# Substitutions in a minibinder against very short patch repair endonuclease

Target, very short patch repair endonuclease from Actinomycetes: MRGNRRRDTAPEMAVRRLVHTAGLRYRVDYAPLPEMRRRKADLVFTKAKVAVFIDGCFWHGCPEHRQNPKTNAEFWQRKIETNRTRDAAMDQALTESGWTTVRCWEHEEPSRIAAAVIGAVRKASANHSI

Starting binder, a 79-residue minibinder: QYPYPTEMERRFLRIKYRMQELAGGSPGDFDPDRPEAQALLAEMERFLAEYGPKIDADKPDLLREFYDFYRNPANRRRR

Backbone model:
């Protein structure tokens, strides 16, 4: 039976292995925009200009796992909203600089995330040729 | 470039996973008075002492904010 989280590879690590096995190479925890050195993406394909973010539901306000804190709700809701605002600003900056972003939730199946990443990189690489 | 995690990444991901597991679906539902929660907070403290400067530079750090919040006695549950 699959699904024992204690025995599974962390979702980000599973994605990295799948993308690597597909023959793609990337940087990890890397700032795609030199003017925003503190803003790192989880995976970065510098040649294809693809930046990948694998967002934790816990901190980024996943729609499927709505944040309903029973204690300290206002404090933690404000922190979640700050993260969402920061994510939107980063996505906009990347788009303005010609980057493609892939933003996925950590709860998604790693194979589905990897397929989205590989697809985005291949598409971006094809457009880059023209 | 690396399909395999570094030692820091392994520890970070273990802490992250345990934090989410103990808190359930929300950071506000974490009960810092449980023995498992106290053990996790101690592990967070050691991790941040060793890797804090790197984590602060690389990942704007909700782990540090979570740790700081729940290590504050004013935010602990009363018995």
């Amino acid at each position: 039976m699959r699904g024992n989280r204690r025995r599974d590879t962390a979702p980000e690590m599973a994605v990295r292995r799948l993308v690597h096995t597909a023959g793609l190479r990337y940087r990890v925890d890397y700032a795609p925009l030199p003017e925003m050195r503190r803003r790192k993406a989880d995976l970065v394909f510098t040649k294809a200009k693809v930046a990948v973010f694998i967002d934790g539901c816990f901190w980024h306000g996943c729609p499927e796992h709505r944040q309903n804190p029973k204690t300290n709700a206002e404090f933690w809701q404000r922190k979640i909203e700050t993260n969402r605002t920061r994510d939107a600003a980063m996505d906009q900056a990347l788009t303005e600089s010609g980057w493609t972003t892939v933003r996925c939730w950590e709860h998604e199946e790693p194979s589905r995330i990897a397929a989205a990443v590989i697809g985005a990189v291949r598409k971006a690489s094809a457009n880059h040729s023209i | 470039q690396y399909p395999y995690p570094t030692e820091m990444e392994r520890r970070f991901l273990r802490i992250k996973y345990r934090m989410q597991e103990l808190a359930g679906g929300s950071p506000g539902d974490f009960d810092p008075d449980r023995p498992e929660a106290q053990a996790l907070l101690a592990e967070m403290e050691r991790f941040l002492a060793e890797y804090g400067p790197k984590i602060d530079a690389d990942k704007p750090d909700l782990l540090r904010e979570f740790y700081d919040f729940y290590r504050n006695p004013a935010n602990r549950r009363r018995r």

The site has an aromatic patch, formed by target F58, W59, F75 and W76. The binder covers it with M19, Q20 and A23 from helix 1, P27 from the following loop, and L62, F66, F69 and Y70 from helix 3. The binder's N-terminal region lies against target A10, M13, R16 and H20. Salt bridges join binder E9, K16, K59 and E65 to target R16, E106, D29 and K79, respectively.

All structures and effects described here are model predictions, untested by experiment. Each round makes substitutions in the incumbent, the best binder so far, and is judged against it.

## Round 1: E9Y/F69L

The predicted consequence of E9Y/F69L is greatly weakened binding. In the incumbent, E9 in helix 1 forms a salt bridge with target R16, and F69 in helix 3 rests on target N72, F75 and W76. Tyrosine lacks the charge and leucine lacks the ring, so either could be costly. The variant cannot be placed reliably on the target, and the starting design remains the incumbent.

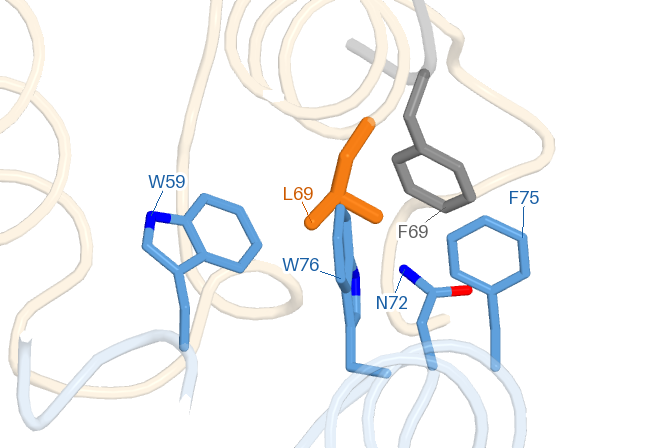
F69L near target W59, N72, F75 and W76, with the variant laid onto the earlier pose (old side chain gray, new one orange, target residues blue). Dashes in these pictures mark polar contacts in a single prediction; only those that persist from model to model count as bonds in the text.

## Round 2: S26A/Y70K

The S26A/Y70K variant is predicted to be severely impaired, and is dropped. Loop residue S26 only grazes target F58, Q67 and P69, whereas Y70 in helix 3 lies against target W76. Exchanging that ring for a flexible, charged lysine seems the likelier cause, though no dependable pose is available to check.

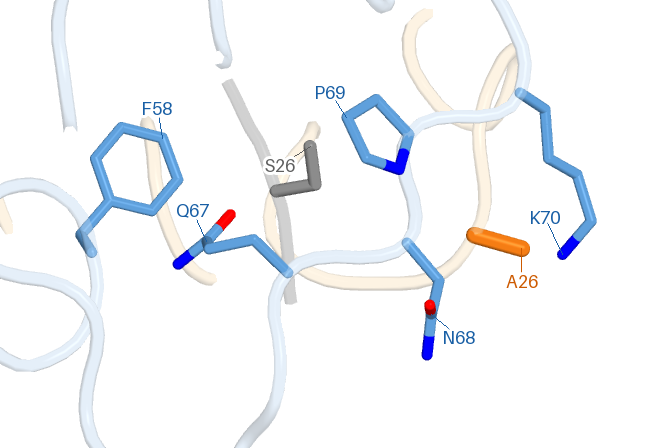
S26A near target F58, Q67 and P69, with the variant laid onto the earlier pose.

## Round 3: G28L/F69L

In silico, the affinity of G28L/F69L declines relative to the incumbent. The backbone of G28 hydrogen-bonds to target T71, and leucine may disfavor a loop conformation open to glycine. F69 again loses its ring beside target F75 and W76. The variant's placement is uncertain, and neither substitution is kept.

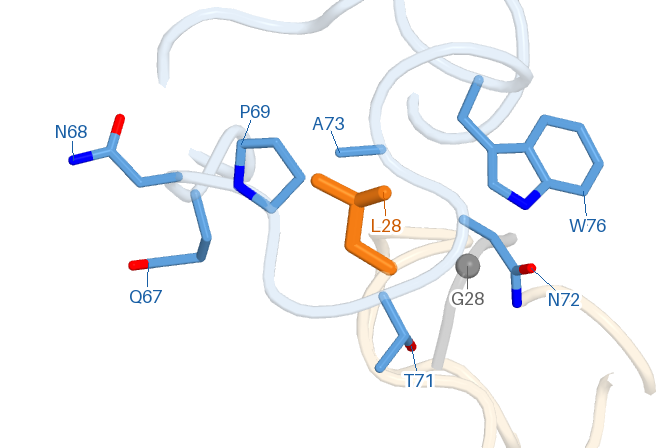
G28L beside target P69, T71, N72 and W76.

## Round 4: M19A/D29N

With M19A/D29N, the binder is predicted to hold the target about as firmly as before. M19 in helix 1 covers target F58 and W59, while alanine scarcely reaches F58. In the loop, binder N29 keeps the aspartate's hydrogen bond to the backbone of target K70 and adds packing against that residue. Binder Y70 also gains a hydrogen bond to target W76. The methionine is either dispensable or compensated by such gains, and the incumbent stands.

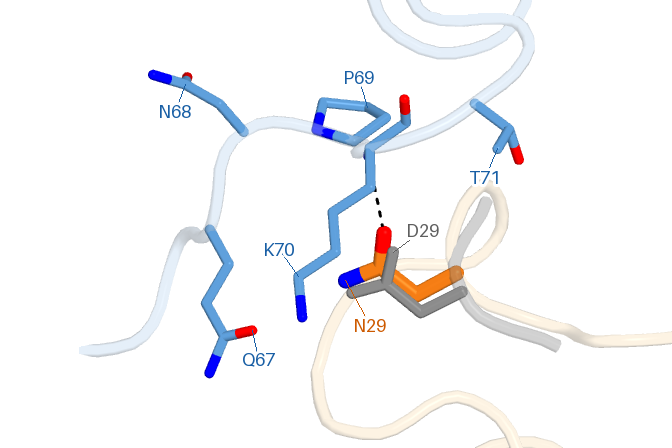
D29N beside target P69, K70 and T71.

## Round 5: L62Y/F69P

The L62Y/F69P variant is expected to bind far less tightly than the incumbent, and is discarded. Both positions lie in helix 3, where L62 contacts target W59 and N83. Tyrosine may be too bulky there, while proline at 69 removes the aromatic ring and a backbone hydrogen-bond donor of the helix. No reliable complex emerges to separate these possibilities.

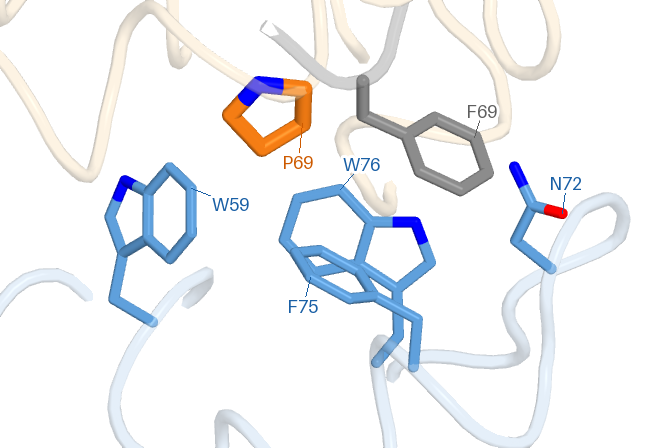
F69P facing target W59, N72, F75 and W76.

## Round 6: M8R/S26D

M8R/S26D leaves predicted affinity essentially unchanged. Position 8 in helix 1 has no stable target contact as either methionine or arginine. D26, like the serine it replaces, only brushes target F58, and binder D29 loses its hydrogen bond to the backbone of target K70. These peripheral positions appear to tolerate charge, but the pair is not adopted.

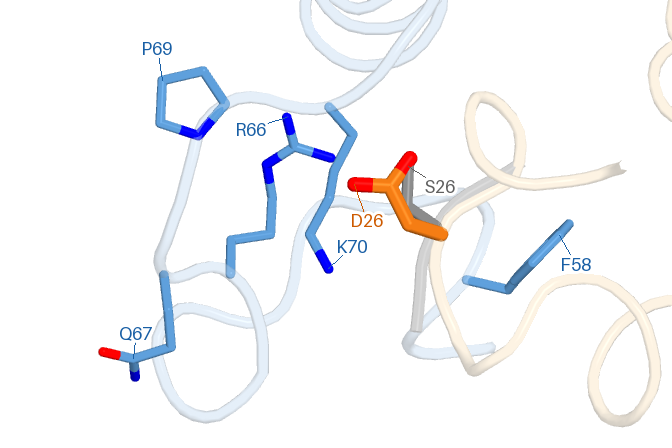
S26D near target F58, Q67 and P69.

## Round 7: G28N/F69I

The computed consequence of G28N/F69I is a large loss of binding, so the incumbent stays. Asparagine replaces the glycine bonded to target T71, and isoleucine replaces the ring lying on target F75 and W76. The pose is again unreliable. Every variant so far that alters F69 fares poorly, which suggests that hydrophobicity alone is insufficient there, although each also carries a second substitution.

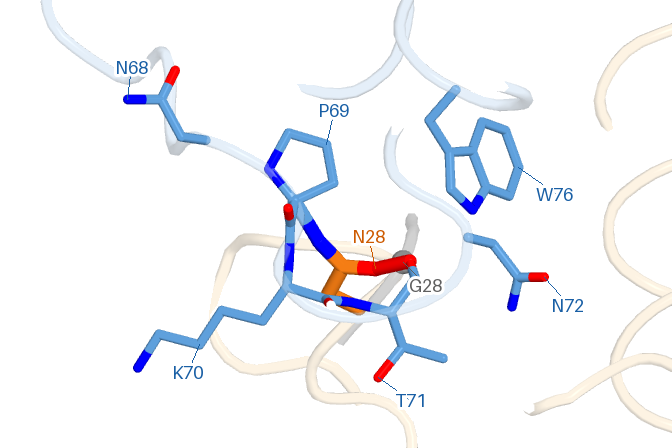
G28N beside target P69, T71, N72 and W76.

## Round 8: P5Y/Y17D

Predicted binding of P5Y/Y17D is badly impaired, and the pair is rejected. P5 sits against target M13 and may stiffen the approach to helix 1. Y17, within that helix, makes only glancing contact with target R6, but aspartate is a poor helix former. With no trustworthy pose, damage to the fold cannot be distinguished from damage to the interface.

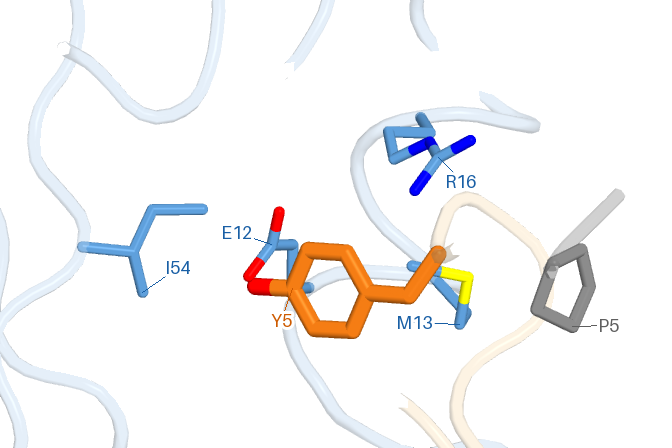
P5Y near target E12, M13 and R16, with the variant laid onto the earlier pose.

## Round 9: P5S/E65R

In silico, the affinity of P5S/E65R falls far below that of the incumbent, which is retained. Serine removes the proline ring that contacts target M13. In helix 3, E65 packs and forms a salt bridge with target K79, so arginine would turn attraction into repulsion. Either change could explain why the variant finds no convincing position on the target.

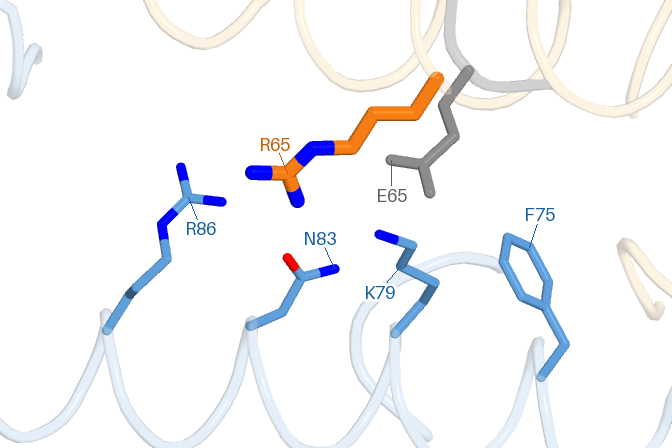
E65R near target K79, N83 and R86.

## Round 10: D58E/L62V

With D58E/L62V, the modelled binder holds the target roughly as firmly as the incumbent. In helix 3, D58 lies at the fringe of target R38 and K40, whereas the longer E58 approaches the like charge of target D29. V62 keeps the leucine's contact with target W59 but loses target N83, and binder D61 gains a salt bridge with target R86. A smaller aliphatic residue seems adequate at 62, though the pair is not carried forward.

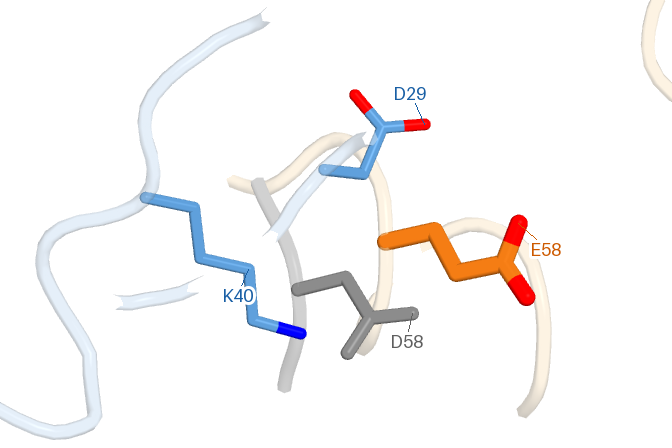
D58E near target D29 and K40.

## Round 11: L13W/P27V

The L13W/P27V variant is expected to bind more tightly, and becomes the incumbent. In helix 1, W13 retains the leucine's contacts with target A10 and M13 and extends to target E12. In the loop, V27 meets target F58, W59 and W76, as proline did. Binder A57 gains a backbone hydrogen bond to target K40, while F66 loses contact with target F58 and W76. The broad indole plausibly buries more surface, but valine may also contribute, and neither is tested alone.

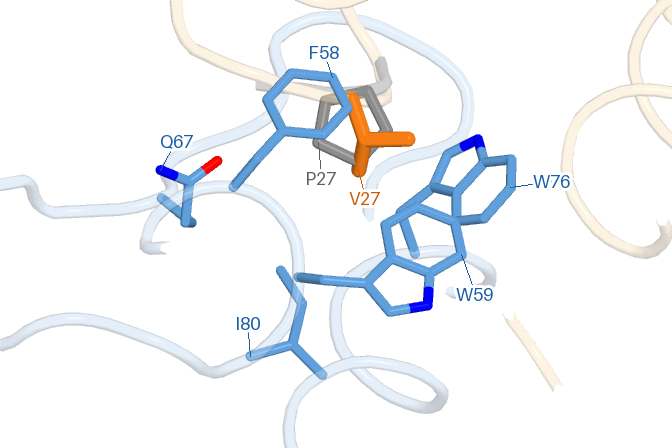
P27V against target F58, W59 and W76.

## Round 12: S26D/D29N

S26D/D29N keeps predicted affinity about level and is not adopted. D26 settles against target P69, which serine barely reached. Binder N29 gives up the aspartate's packing and backbone hydrogen bond with target K70, leaving only faint contact. As in round 6, that bond appears to be expendable.

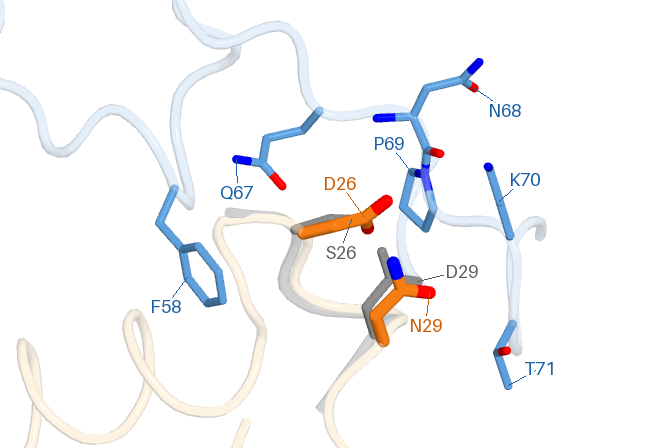
S26D and D29N along target Q67, N68, P69, K70 and T71.

## Round 13: R10Y/E65G

The predicted consequence of R10Y/E65G is weaker binding, and the incumbent is unchanged. R10 in helix 1 has no stable partner here, and tyrosine merely skims target G3. G65 loses both the packing and the salt bridge with target K79, and glycine may also loosen helix 3. New salt bridges from binder D56 to target R37 and R38 do not make up the deficit. Together with round 9, this suggests that E65 matters.

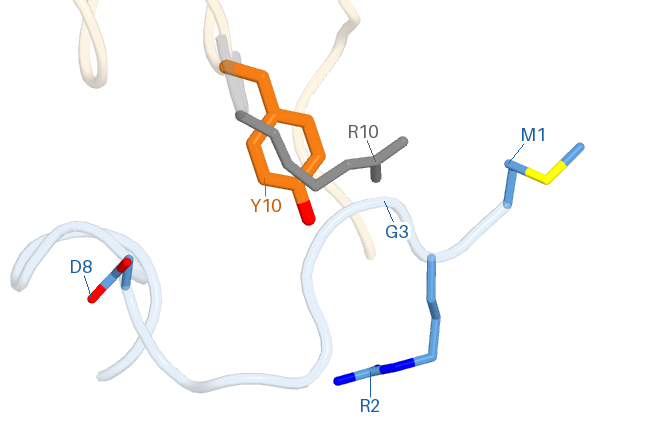
R10Y near target G3 and D8.

## Round 14: P3D/F66Q

The P3D/F66Q variant is computed to bind far more weakly, and is set aside. P3 in the N-terminal loop rests on target H20, and F66 in helix 3 on target W59. Both substitutions put polar groups where nonpolar side chains meet target rings, which probably costs packing. The variant has no dependable pose.

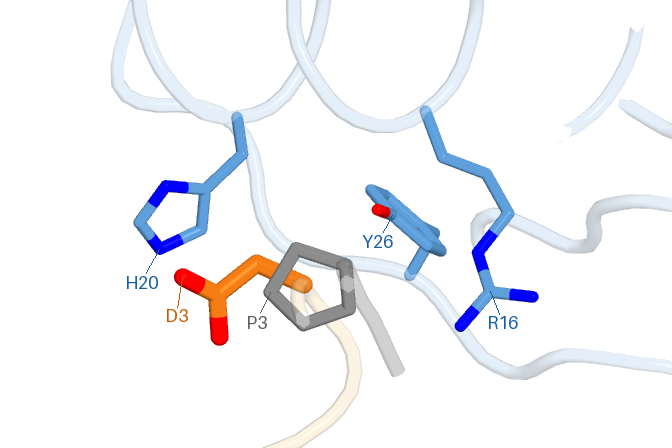
P3D near target R16, H20 and Y26.

## Round 15: E9R/R10K

In silico, the affinity of E9R/R10K drops below that of the incumbent, which stays. E9 pairs with target R16, though it also lies near the like charge of target D29. R9 reverses this, forming salt bridges with target E12 and D29 while facing target R16. K10, like the arginine, has no steady partner. The pose shifts, pulling binder P3 off target H20 and P5 off target M13. The new salt bridges apparently cannot compensate for the disturbed N-terminal packing.

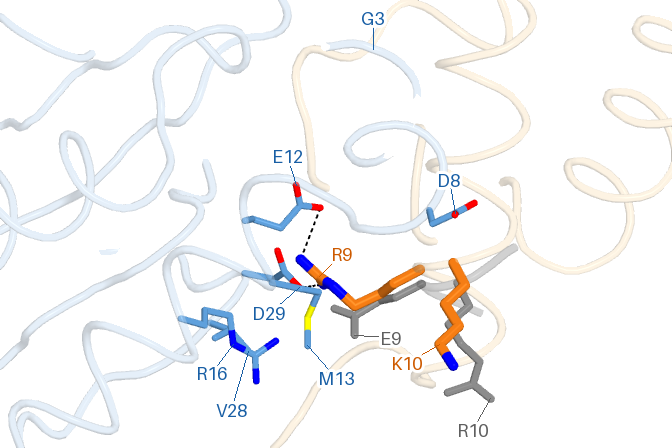
E9R and R10K near target D8, E12, R16 and D29.

## Round 16: D29Y/F69A

With D29Y/F69A, the binder is predicted to hold the target less firmly, and the pair is dropped. Binder Y29 spreads across target Q67, P69 and K70, trading the aspartate's hydrogen bond to the backbone of target K70 for one to target N68. Binder G28 also gains backbone bonds. A69, however, keeps only target F75, losing N72 and W76. The decline despite a better-connected loop again points to the ring at 69.

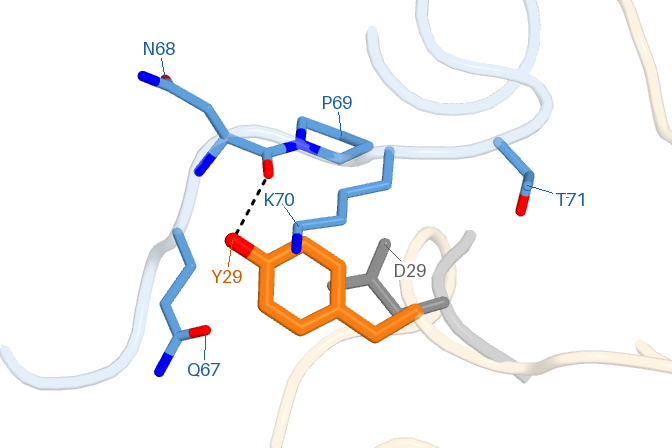
D29Y along target Q67, N68, P69 and K70.

## Round 17: P3L/S26D

The P3L/S26D variant is expected to bind more tightly, and is the new incumbent. L3 keeps the proline's contact with target H20 and adds packing and a backbone hydrogen bond with target R17. D26 remains marginal, much like serine. Binder W13 leaves target E12 for D8 and T9, and binder R14 reaches target D8. Since the variants carrying S26D in rounds 6 and 12 are neutral, leucine is the likelier contributor, although it is not isolated.

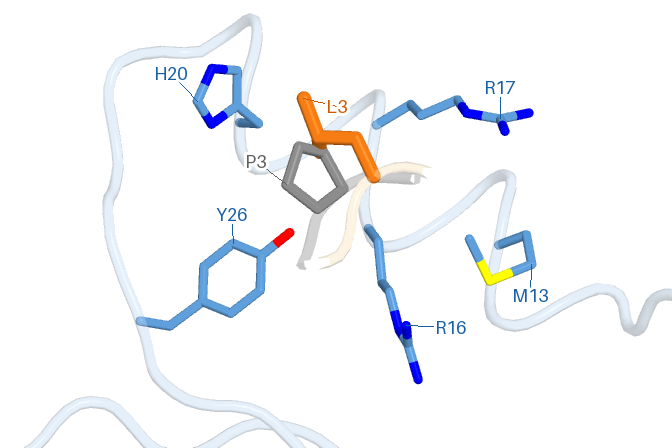
P3L against target R17 and H20.

## Round 18: L3H/R10K

L3H/R10K sharply lowers predicted affinity and is rejected. H3 abandons target R17 and H20 for Y26 and V28, and its backbone bonds to target R16. Binder Y2 loses its own contacts with target R16 and V28, suggesting that the terminus slips out of register. In the current incumbent, R10 packs and forms a salt bridge with target D8, and K10 does neither. Both substitutions may contribute to the loss.

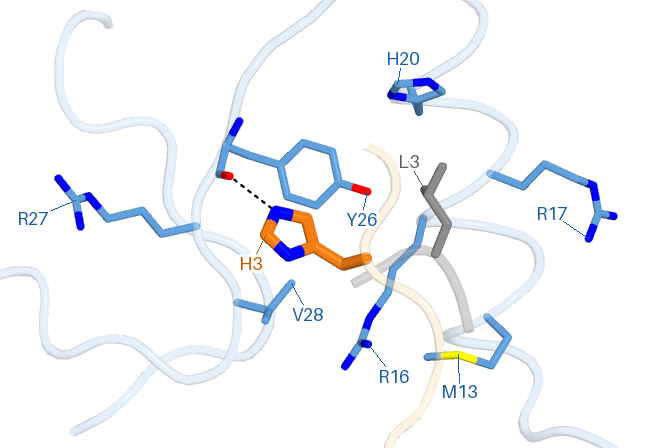
L3H near target R16, R17, H20, Y26 and V28.

## Round 19: A23S/P60E

The predicted consequence of A23S/P60E is stronger binding, and both substitutions are kept. S23 in helix 1 contacts target F58, as alanine did. In helix 3, P60 barely reaches target R86, whereas E60 forms a salt bridge with target R38. The preceding backbone also engages, with binder G52 and I55 hydrogen-bonding to target R38, and K54 to target K40. Binder M19 loses contact with target F58. An acid suits this basic loop, and removing proline may let the backbone adjust, but a contribution from serine is not excluded.

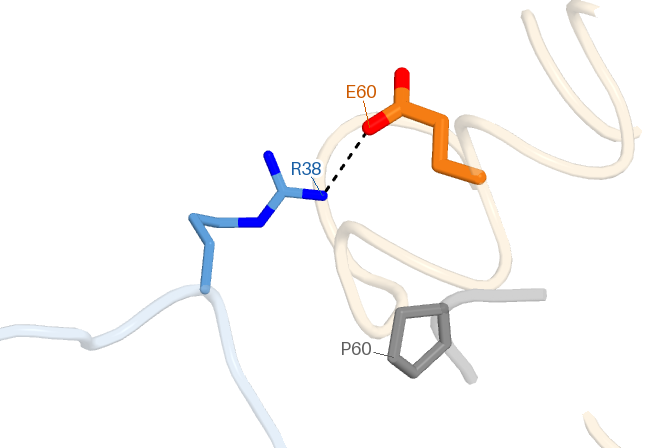
P60E beside target R38, with the old binder laid onto the new pose.

## Final design and what the target favors

The best design combines P3L, L13W, A23S, S26D, P27V and P60E. It is predicted to bind far better than the starting design, with a confidently modelled interface.

Final binder: QYLYPTEMERRFWRIKYRMQELSGGDVGDFDPDRPEAQALLAEMERFLAEYGPKIDADKEDLLREFYDFYRNPANRRRR

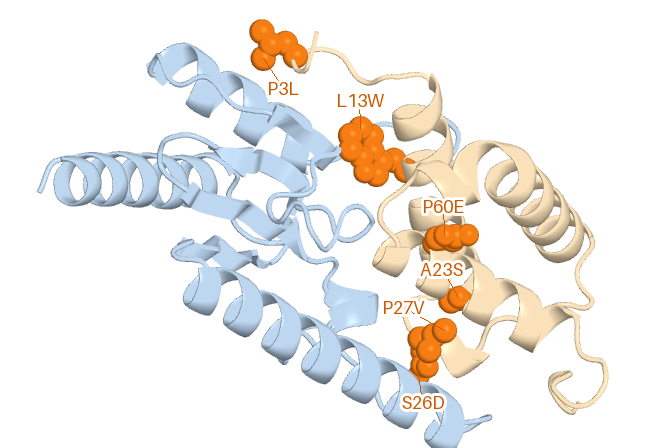
The final complex, with the target pale blue, the binder pale orange and side chains that differ from the start as orange spheres.

The predictions favor nonpolar cover over target F58, W59, F75 and W76. This means aromatic residues at binder 66, 69 and 70 and compact hydrophobic ones at 27 and 62, with F69 the best supported. Toward the N-terminus, they favor leucine at 3 against target R17 and H20, proline at 5 against target M13, and tryptophan at 13 across target D8, T9, A10 and M13.

Around this packing, the predictions favor acids facing the target's basic residues: binder E9 with target R16, E60 with R38, E65 with K79, and D58 with R39 and R86. Binder K16 and K59 supply the opposite charge for target E106 and D42. Binder positions 8, 19, 26 and 29 appear more permissive.

The changes to avoid are loss of the helix 3 aromatics, charge reversal at 9 or 65, and aspartate or histidine at 3. Replacing P5 or G28 is also suspect. Because every substitution is tried in a pair, these preferences for individual positions remain inferences.